The target is a PPOX class F420-dependent oxidoreductase from Chloroflexota.

Target sequence: MSGSPKPFVGLERQEYMSLTTFRKTGVPVSTPVWFAQAENRLYVLTDKKSGKVKRIRNNSAVTVAPCTSSGKLLGSAVEAQVRILPPEEESAAVRALNKKYSWKKKVFELMLVLQRSKRQNIYLEIVER

Starting nanobody, numbered sequentially along the chain: EVQLVESGGGLVQAGGSLRLSCAASGFTVSSNNMYWYRQAPGKEREWVAAIFKDGGKLYADSVKGRFTISRDNSKNTVYLQMNSLKPEDTAVYYCNVNLLINPLLDIDYWGQGTQVTVSS

Here is the predicted structure of the unmutated complex.
């Protein structure tokens, strides 16, 4: 059987991925992020004030790779494209993230409370390029 | 508290050399990618050099062969050795790091800058 329909195979069973975004000059900045996979897409919850969001607004080309919580890489990078989801399209991301992190629901909810505002939350949709 | 403190700027004749230092506190230099930027009067801030966690280095085309980024992990300090300086290198030089504050939020930190003036 060839031609797997899942583009992000190396991210299966991973809690974190290294999301590499690029400065205007092309210089990479990598951060470990929580993510969830649904079908052919990855979803990331982040803060709208994040440097990664600023970089994505300039350049939506990114790479993703499995990593530890500290960002130590565990596998090869995959080239991807990111979109900031408008509020009306966020439901799939919310469902996927809640499903994956239900075992850490208390911690995840505490992080959202510490951010204090729904308006600080940005959901990213990432697809393979 | 995260701090970046640049030093070593000054007035120098064209063709001369300067070594800039960026003393970091509140995080470990060797665990992060570190950057030098500069901003000339009336211009946008531009990237100059990077040193990555793995020790890899990258330079802007305008400074390749003249500038060298390095770090001393025991002093938690990043350096920019600037040789063969030109009047167009005149700028305020900034040290920069991007740190992950929590899994949702990464923040860019900047130093106060150090002035480099290259006279012809």
């Amino acid at each position: 059987m060839s031609g797997s329909p899942k583009p992000f195979v190396g991210l299966e069973r991973q809690e974190y991925m290294s999301l590499t975004t690029f400065r205007k000059t092309g210089v990479p900045v990598s951060t470990p992020v929580w993510f969830a996979q649904a079908e052919n897409r990855l979803y990331v919850l982040t803060d709208k004030k994040s440097g990664k969001v600023k970089r994505i607004r300039n350049n939506s080309a990114v790479t993703v790779a499995p990593c530890t919580s500290s960002g130590k890489l565990l596998g090869s990078a995959v080239e991807a494209q990111v979109r900031i989801l408008p509020p009306e399209e966020e439901s799939a991301a919310v469902r996927a993230l809640n499903k994956k992190y239900s075992w850490k629901k208390k911690v995840f909810e505490l992080m959202l409370v510490l951010q204090r505002s729904k308006r600080q939350n940005i959901y990213l949709e990432i697809v393979e390029r | 508290e995260v701090q970046l403190v640049e030093s070593g700027g000054g007035l120098v004749q064209a063709g001369g050399s300067l070594r800039l230092s960026c003393a970091a506190s509140g995080f470990t230099v060797s665990s992060n990618n570190m950057y030098w930027y500069r901003q000339a009067p009336g211009k946008e801030r531009e990237w100059v050099a990077a040193i990555f966690k793995d020790g890899g280095k990258l330079y802007a085309d305008s400074v390749k062969g003249r500038f060298t980024i390095s770090r001393d992990n025991s002093k938690n300090t990043v350096y920019l050795q600037m040789n063969s300086l030109k009047p167009e290198d005149t700028a305020v030089y900034y040290c920069n790091v991007n740190l992950l504050i929590n899994p949702l939020l990464d923040i860019d930190y900047w130093g106060q800058g150090t002035q480099v003036t290259v006279s012809s």

All structures and binding outcomes here come from computational prediction, with nothing measured.

The first variant makes two swaps in the nanobody's CDR2 loop, F52→I and G56→S. F52 only grazes the target's P28, and G56 has no lasting contact. The pair is predicted to be advantageous, and it replaces the starting design as the reference, the best design so far. I52 still just brushes P28 and S56 finds no partner, but the binder's N33 gains a hydrogen bond to the P28 backbone and its Y35 settles against target R23. Binder D108 loses a salt bridge to target R55. The benefit seems indirect and can't be assigned to either swap.

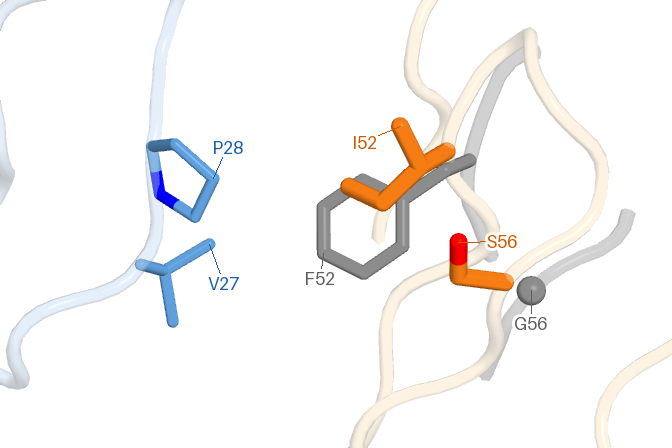
F52→I and G56→S with target V27 and P28, showing old side chains in gray, new ones in orange and target residues in blue. The close-ups each come from a single predicted structure, whose polar contacts are dashed; the description keeps to bonds found in a majority of the models.

In CDR3, P103→L comes paired with D106→T. P103 rests on the target's W34, while D106 lies against T31, G51 and K52, hydrogen-bonds to the backbone there, and forms salt bridges with K52 and R55. This variant is predicted to be severely damaging. No reliable binding pose emerges, so there are no new contacts to inspect. Removing a negative charge beside two positive side chains is a plausible cause, though the leucine may contribute.

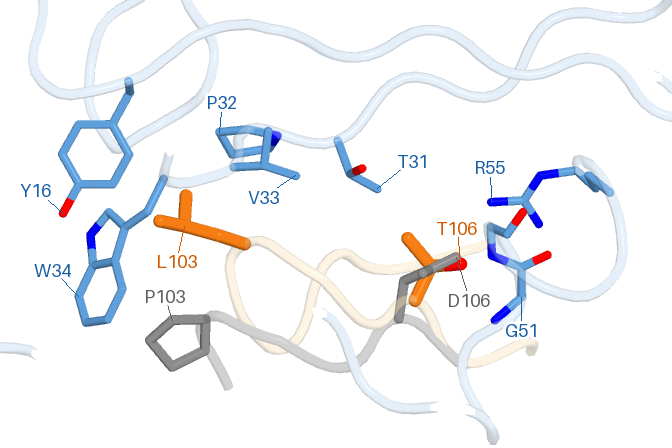
P103→L and D106→T laid onto the reference pose, with target residues including W34, K52 and R55.

P103→I and I107→V replace that same proline on target W34 and a CDR3 isoleucine with no steady contact. Together they are predicted to be advantageous, and both join the reference. I103 reaches the target's Y16, P32, V33 and F108 as well as W34, while V107 stays out of contact. Binder L100 also picks up target T31, although binder N33 and L104 each lose a hydrogen bond. A branched hydrocarbon filling this largely nonpolar patch is the likeliest explanation, but neither swap is tested alone.

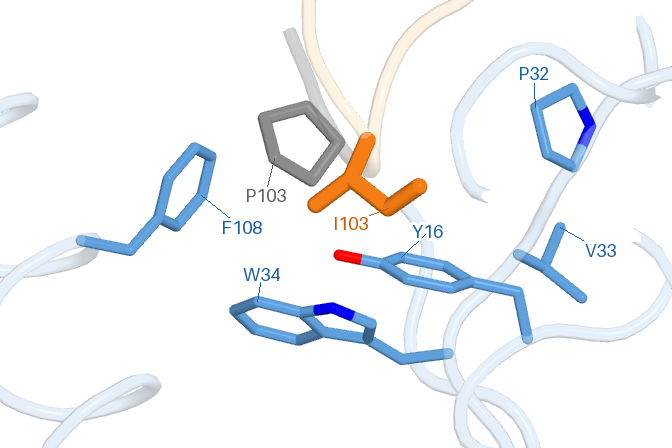
P103→I among target Y16, P32, V33, W34 and F108.

L100→F enlarges a CDR3 residue that leans on the target's T31 and P32. The swap is predicted to be tolerated, with no real change, so the reference keeps its leucine. The ring touches only P32, and binder D106 loses a hydrogen bond to the target's G51 backbone. There appears to be room for bulk here, but little for it to grip.

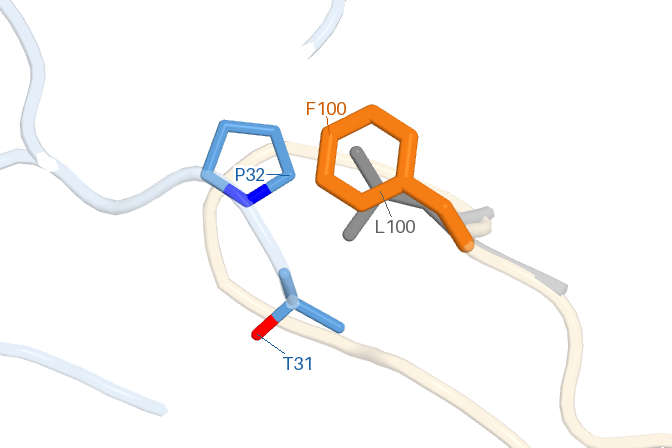
L100→F beside target T31 and P32.

Further along CDR3 comes L104→P. The leucine contacts target L45, T46 and F108, and its backbone hydrogen-bonds to T46 and to the backbone of D47. Proline is predicted to be highly damaging, leaving no dependable model of the complex. It has no backbone NH to donate and restricts the shape of the chain, so it probably disrupts the pairing with this target strand while also removing leucine's packing.

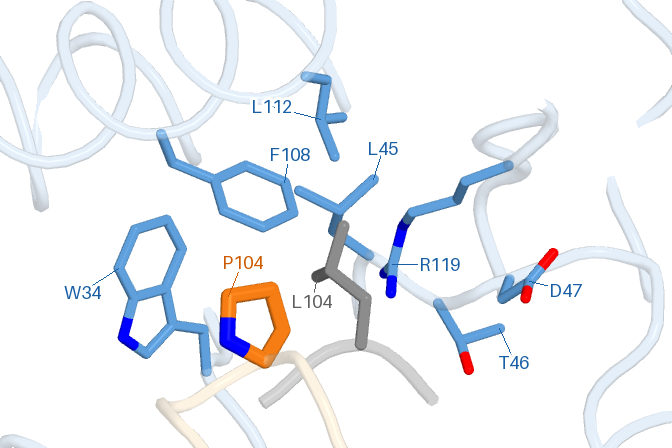
L104→P with target residues including L45, T46, D47 and F108.

Y35→F and L105→Y touch two different loops. In CDR1, Y35 sits against target R23 and V27 and hydrogen-bonds to the P28 backbone; in CDR3, L105 lies on target D47 and S50. The combination is predicted to be damaging and is dropped. F35 keeps only V27, while Y105 adds target K49. Binder D106 gains hydrogen bonds to S50 but loses its packing against target K52. The missing hydroxyl at 35 may cost more than the new contacts repay, though the two effects aren't separated.

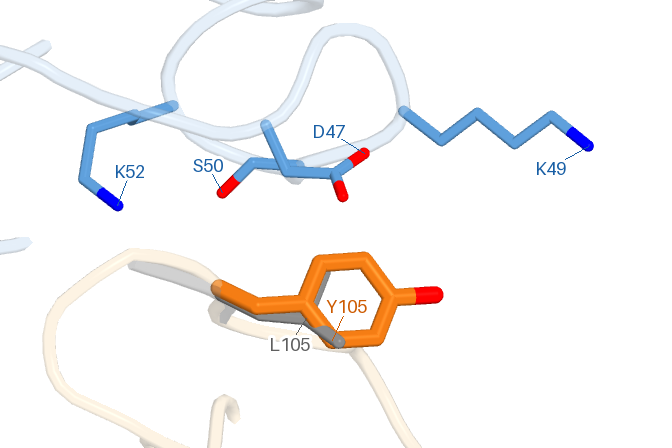
L105→Y with target D47, K49, S50 and K52.

Next, I103→Q alters the residue in the patch around target W34, and D106→E lengthens the acid that pairs with target K52 and R55. The prediction is severely damaging, with no trustworthy pose. Glutamate preserves the charge, so a polar glutamine in a greasy patch is a natural suspect, but the longer acid may also fit less well.

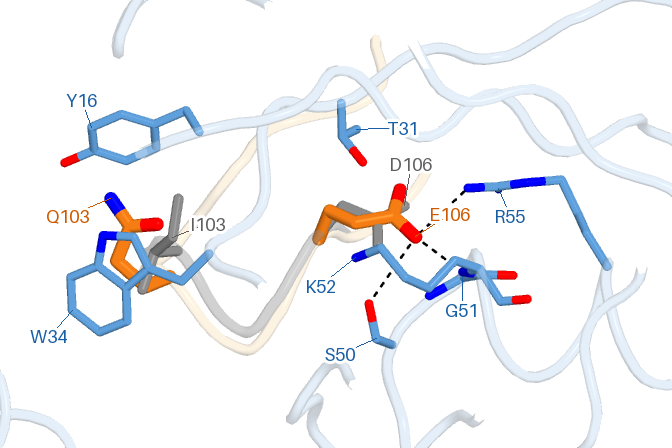
I103→Q and D106→E with target residues including Y16, W34, K52 and R55.

L100→F returns alongside D106→T, changing the leucine on target T31 and P32 and the aspartate bridging to K52 and R55. This pairing is predicted to be very damaging, and the nanobody can no longer be placed with confidence. Because L100→F alone is tolerated in the same reference, the evidence points to D106→T. Threonine is neutral and cannot replace either salt bridge.

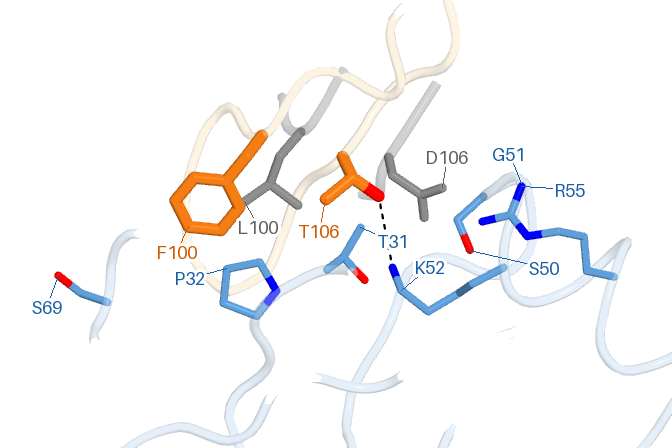
L100→F and D106→T with target residues including T31, P32, K52 and R55.

Another variant combines N96→S with D106→T. N96, early in CDR3, hydrogen-bonds to target R23, while D106 holds target G51, K52 and R55. Again the swaps are predicted to be severely damaging, and no convincing pose remains. Serine may be too short to reach R23, but the loss of the aspartate is what this variant shares with the other two carrying T106.

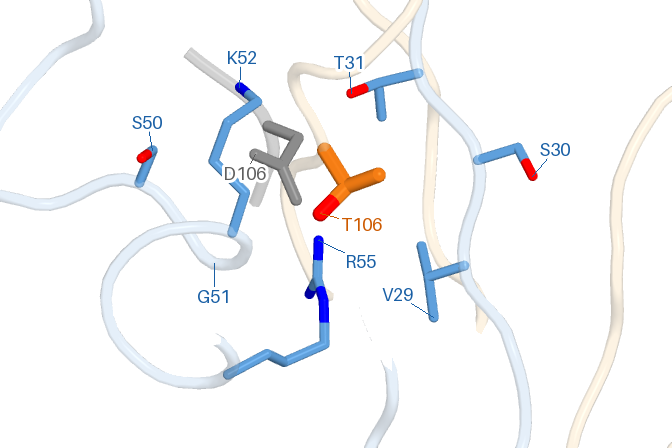
D106→T laid onto the reference pose, with target residues including T31, G51, K52 and R55.

L100→Q and N102→T change the CDR3 leucine on target T31 and P32 and the asparagine on target F108. Predicted to be tolerated, they come out about level with the reference and aren't adopted. Q100 touches P32 and hydrogen-bonds to its backbone, and T102 retains F108, although binder I103 loses its own contact with that ring. Small gains and losses may cancel. Position 100 seems to accept aliphatic, aromatic and polar side chains alike.

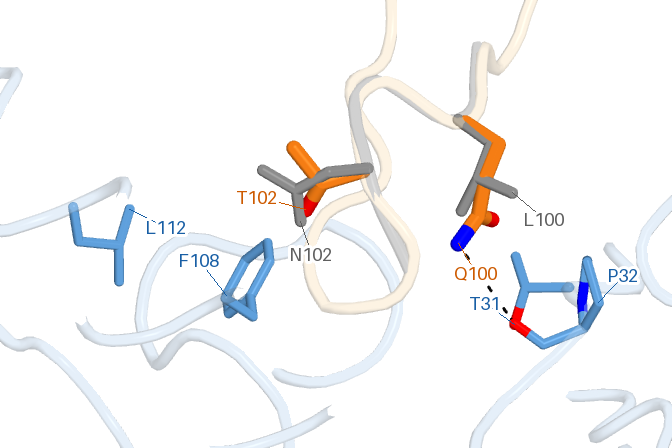
L100→Q and N102→T with target T31, P32, F108 and L112.

N102→L and L104→M replace two residues that both touch target F108, with L104 also lying along the strand from L45 to D47. The result is predicted to be strongly damaging. Without a credible pose, contacts can't explain why. Methionine can still make backbone hydrogen bonds, so perhaps leucine's shape matters at 104, or the loop needs a small polar residue at 102.

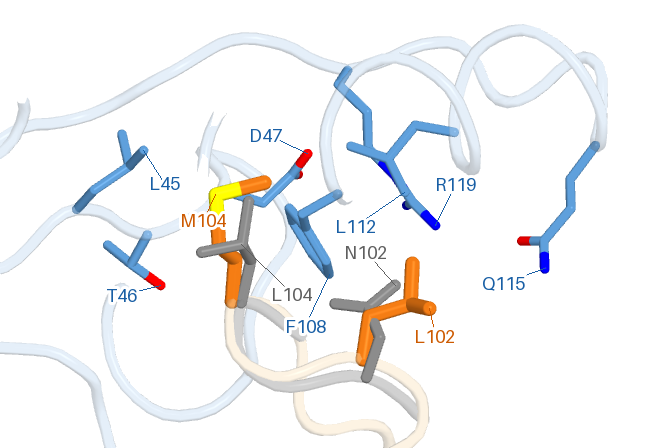
N102→L and L104→M with target residues including L45, T46, D47 and F108.

The neighboring swaps L105→R and D106→E act on the leucine over target D47 and S50 and the aspartate at K52 and R55. They are predicted to be damaging, so the reference stands. Yet the new contacts look attractive: R105 forms a salt bridge with D47 and a hydrogen bond to the target's K118 backbone, while E106 keeps both salt bridges and adds hydrogen bonds to S50. Binder L100 slips off target T31, which hardly explains the result. Holding two long, flexible side chains in place may carry a cost.

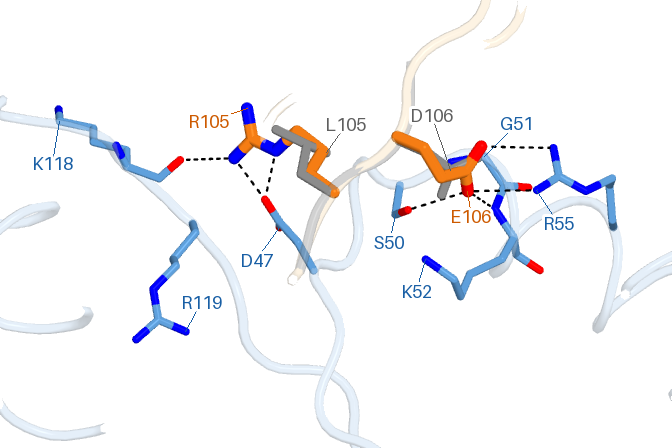
L105→R and D106→E with target residues including D47, S50, K52, R55 and K118.

With I103→L and L105→G, the changes fall on the isoleucine among target Y16, W34 and F108 and the leucine on target D47 and S50. Modelling predicts a severely damaging effect and yields no reliable pose. Glycine removes a side chain and may loosen the loop, while leucine branches differently from isoleucine and may suit the patch less well. Either could be responsible.

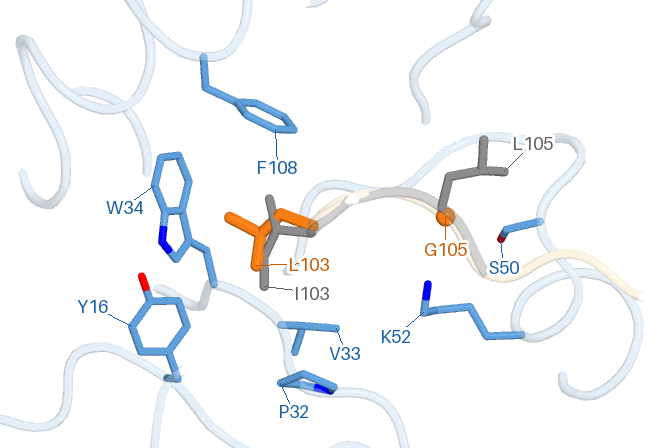
I103→L and L105→G with target residues including Y16, W34, S50 and F108.

Back in CDR2, I52→Y replaces a residue that by now has no steady contact with the target. This single swap is predicted to be advantageous and enters the reference. The tyrosine makes no lasting contact either, but its neighbor K53 gains a hydrogen bond to the backbone of target S70, while binder L100 lets go of target T31. Y52 may help by adjusting how CDR2 sits.

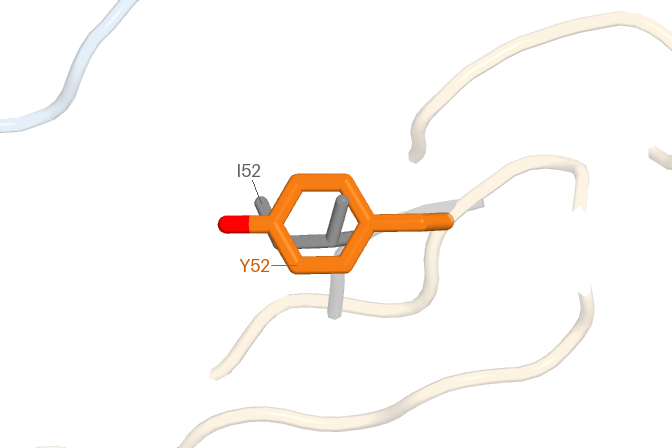
I52→Y, with no target residue close enough to be drawn.

Y35→Q and I103→F change the CDR1 tyrosine, now resting on target V27, and the CDR3 isoleucine in the patch around target W34. The variant is predicted to be highly damaging. Q35 trades V27 for target R23, and F103 keeps most of the patch but touches S69 in place of F108. Binder N102 and L104 lose F108 too, and D106 gains hydrogen bonds to target S50 while losing its packing on K52. The larger ring may push CDR3 away from F108, although losing Y35 could matter as much.

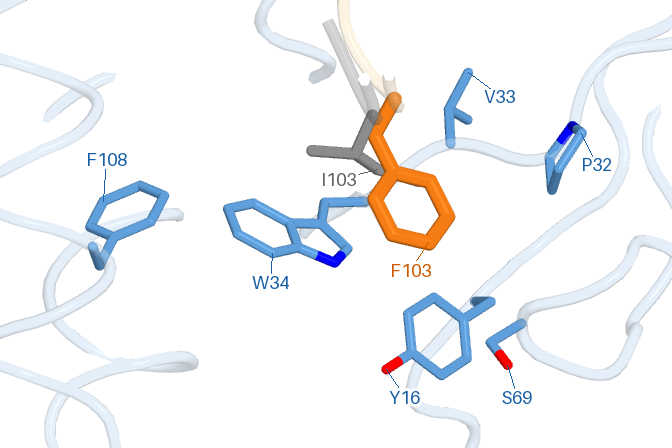
I103→F with target Y16, P32, V33, W34, S69 and F108.

The best design overall is the reference that acquired Y52. It differs from the start by F52→Y, G56→S, P103→I and I107→V, and is predicted to be far better, with a confidently modelled interface.

Final nanobody: EVQLVESGGGLVQAGGSLRLSCAASGFTVSSNNMYWYRQAPGKEREWVAAIYKDGSKLYADSVKGRFTISRDNSKNTVYLQMNSLKPEDTAVYYCNVNLLINILLDVDYWGQGTQVTVSS

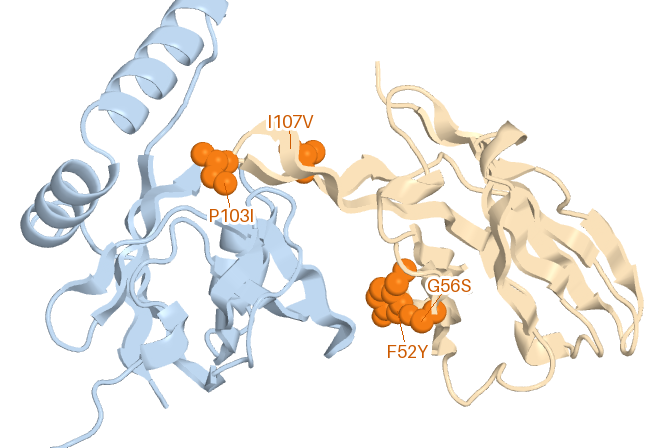
The whole final complex, with the target in pale blue, the binder in pale orange and side chains that differ from the start as orange spheres.

Against this target, the predictions favor a binder whose CDR3 positions 103 to 106 carry the interface. That means isoleucine at 103 for the nonpolar patch of target Y16, P32, V33, W34 and F108; leucine at 104, its backbone free to pair with target T46 and D47; leucine at 105; and aspartate at 106 for target K52 and R55. Around this core, binder Y37, N96 and D108 offer polar or acidic groups to target R23, while the aromatic Y35 and W47 cover target V27. Binder position 100 is forgiving, and tyrosine at 52 helps without a steady contact of its own.

The clearest things to avoid are proline at 104 and trading the acid at 106 for threonine. Variants that replace Y35, I103 or L105, lengthen D106, or combine L102 with M104 are also disfavored, though that evidence comes only from paired swaps.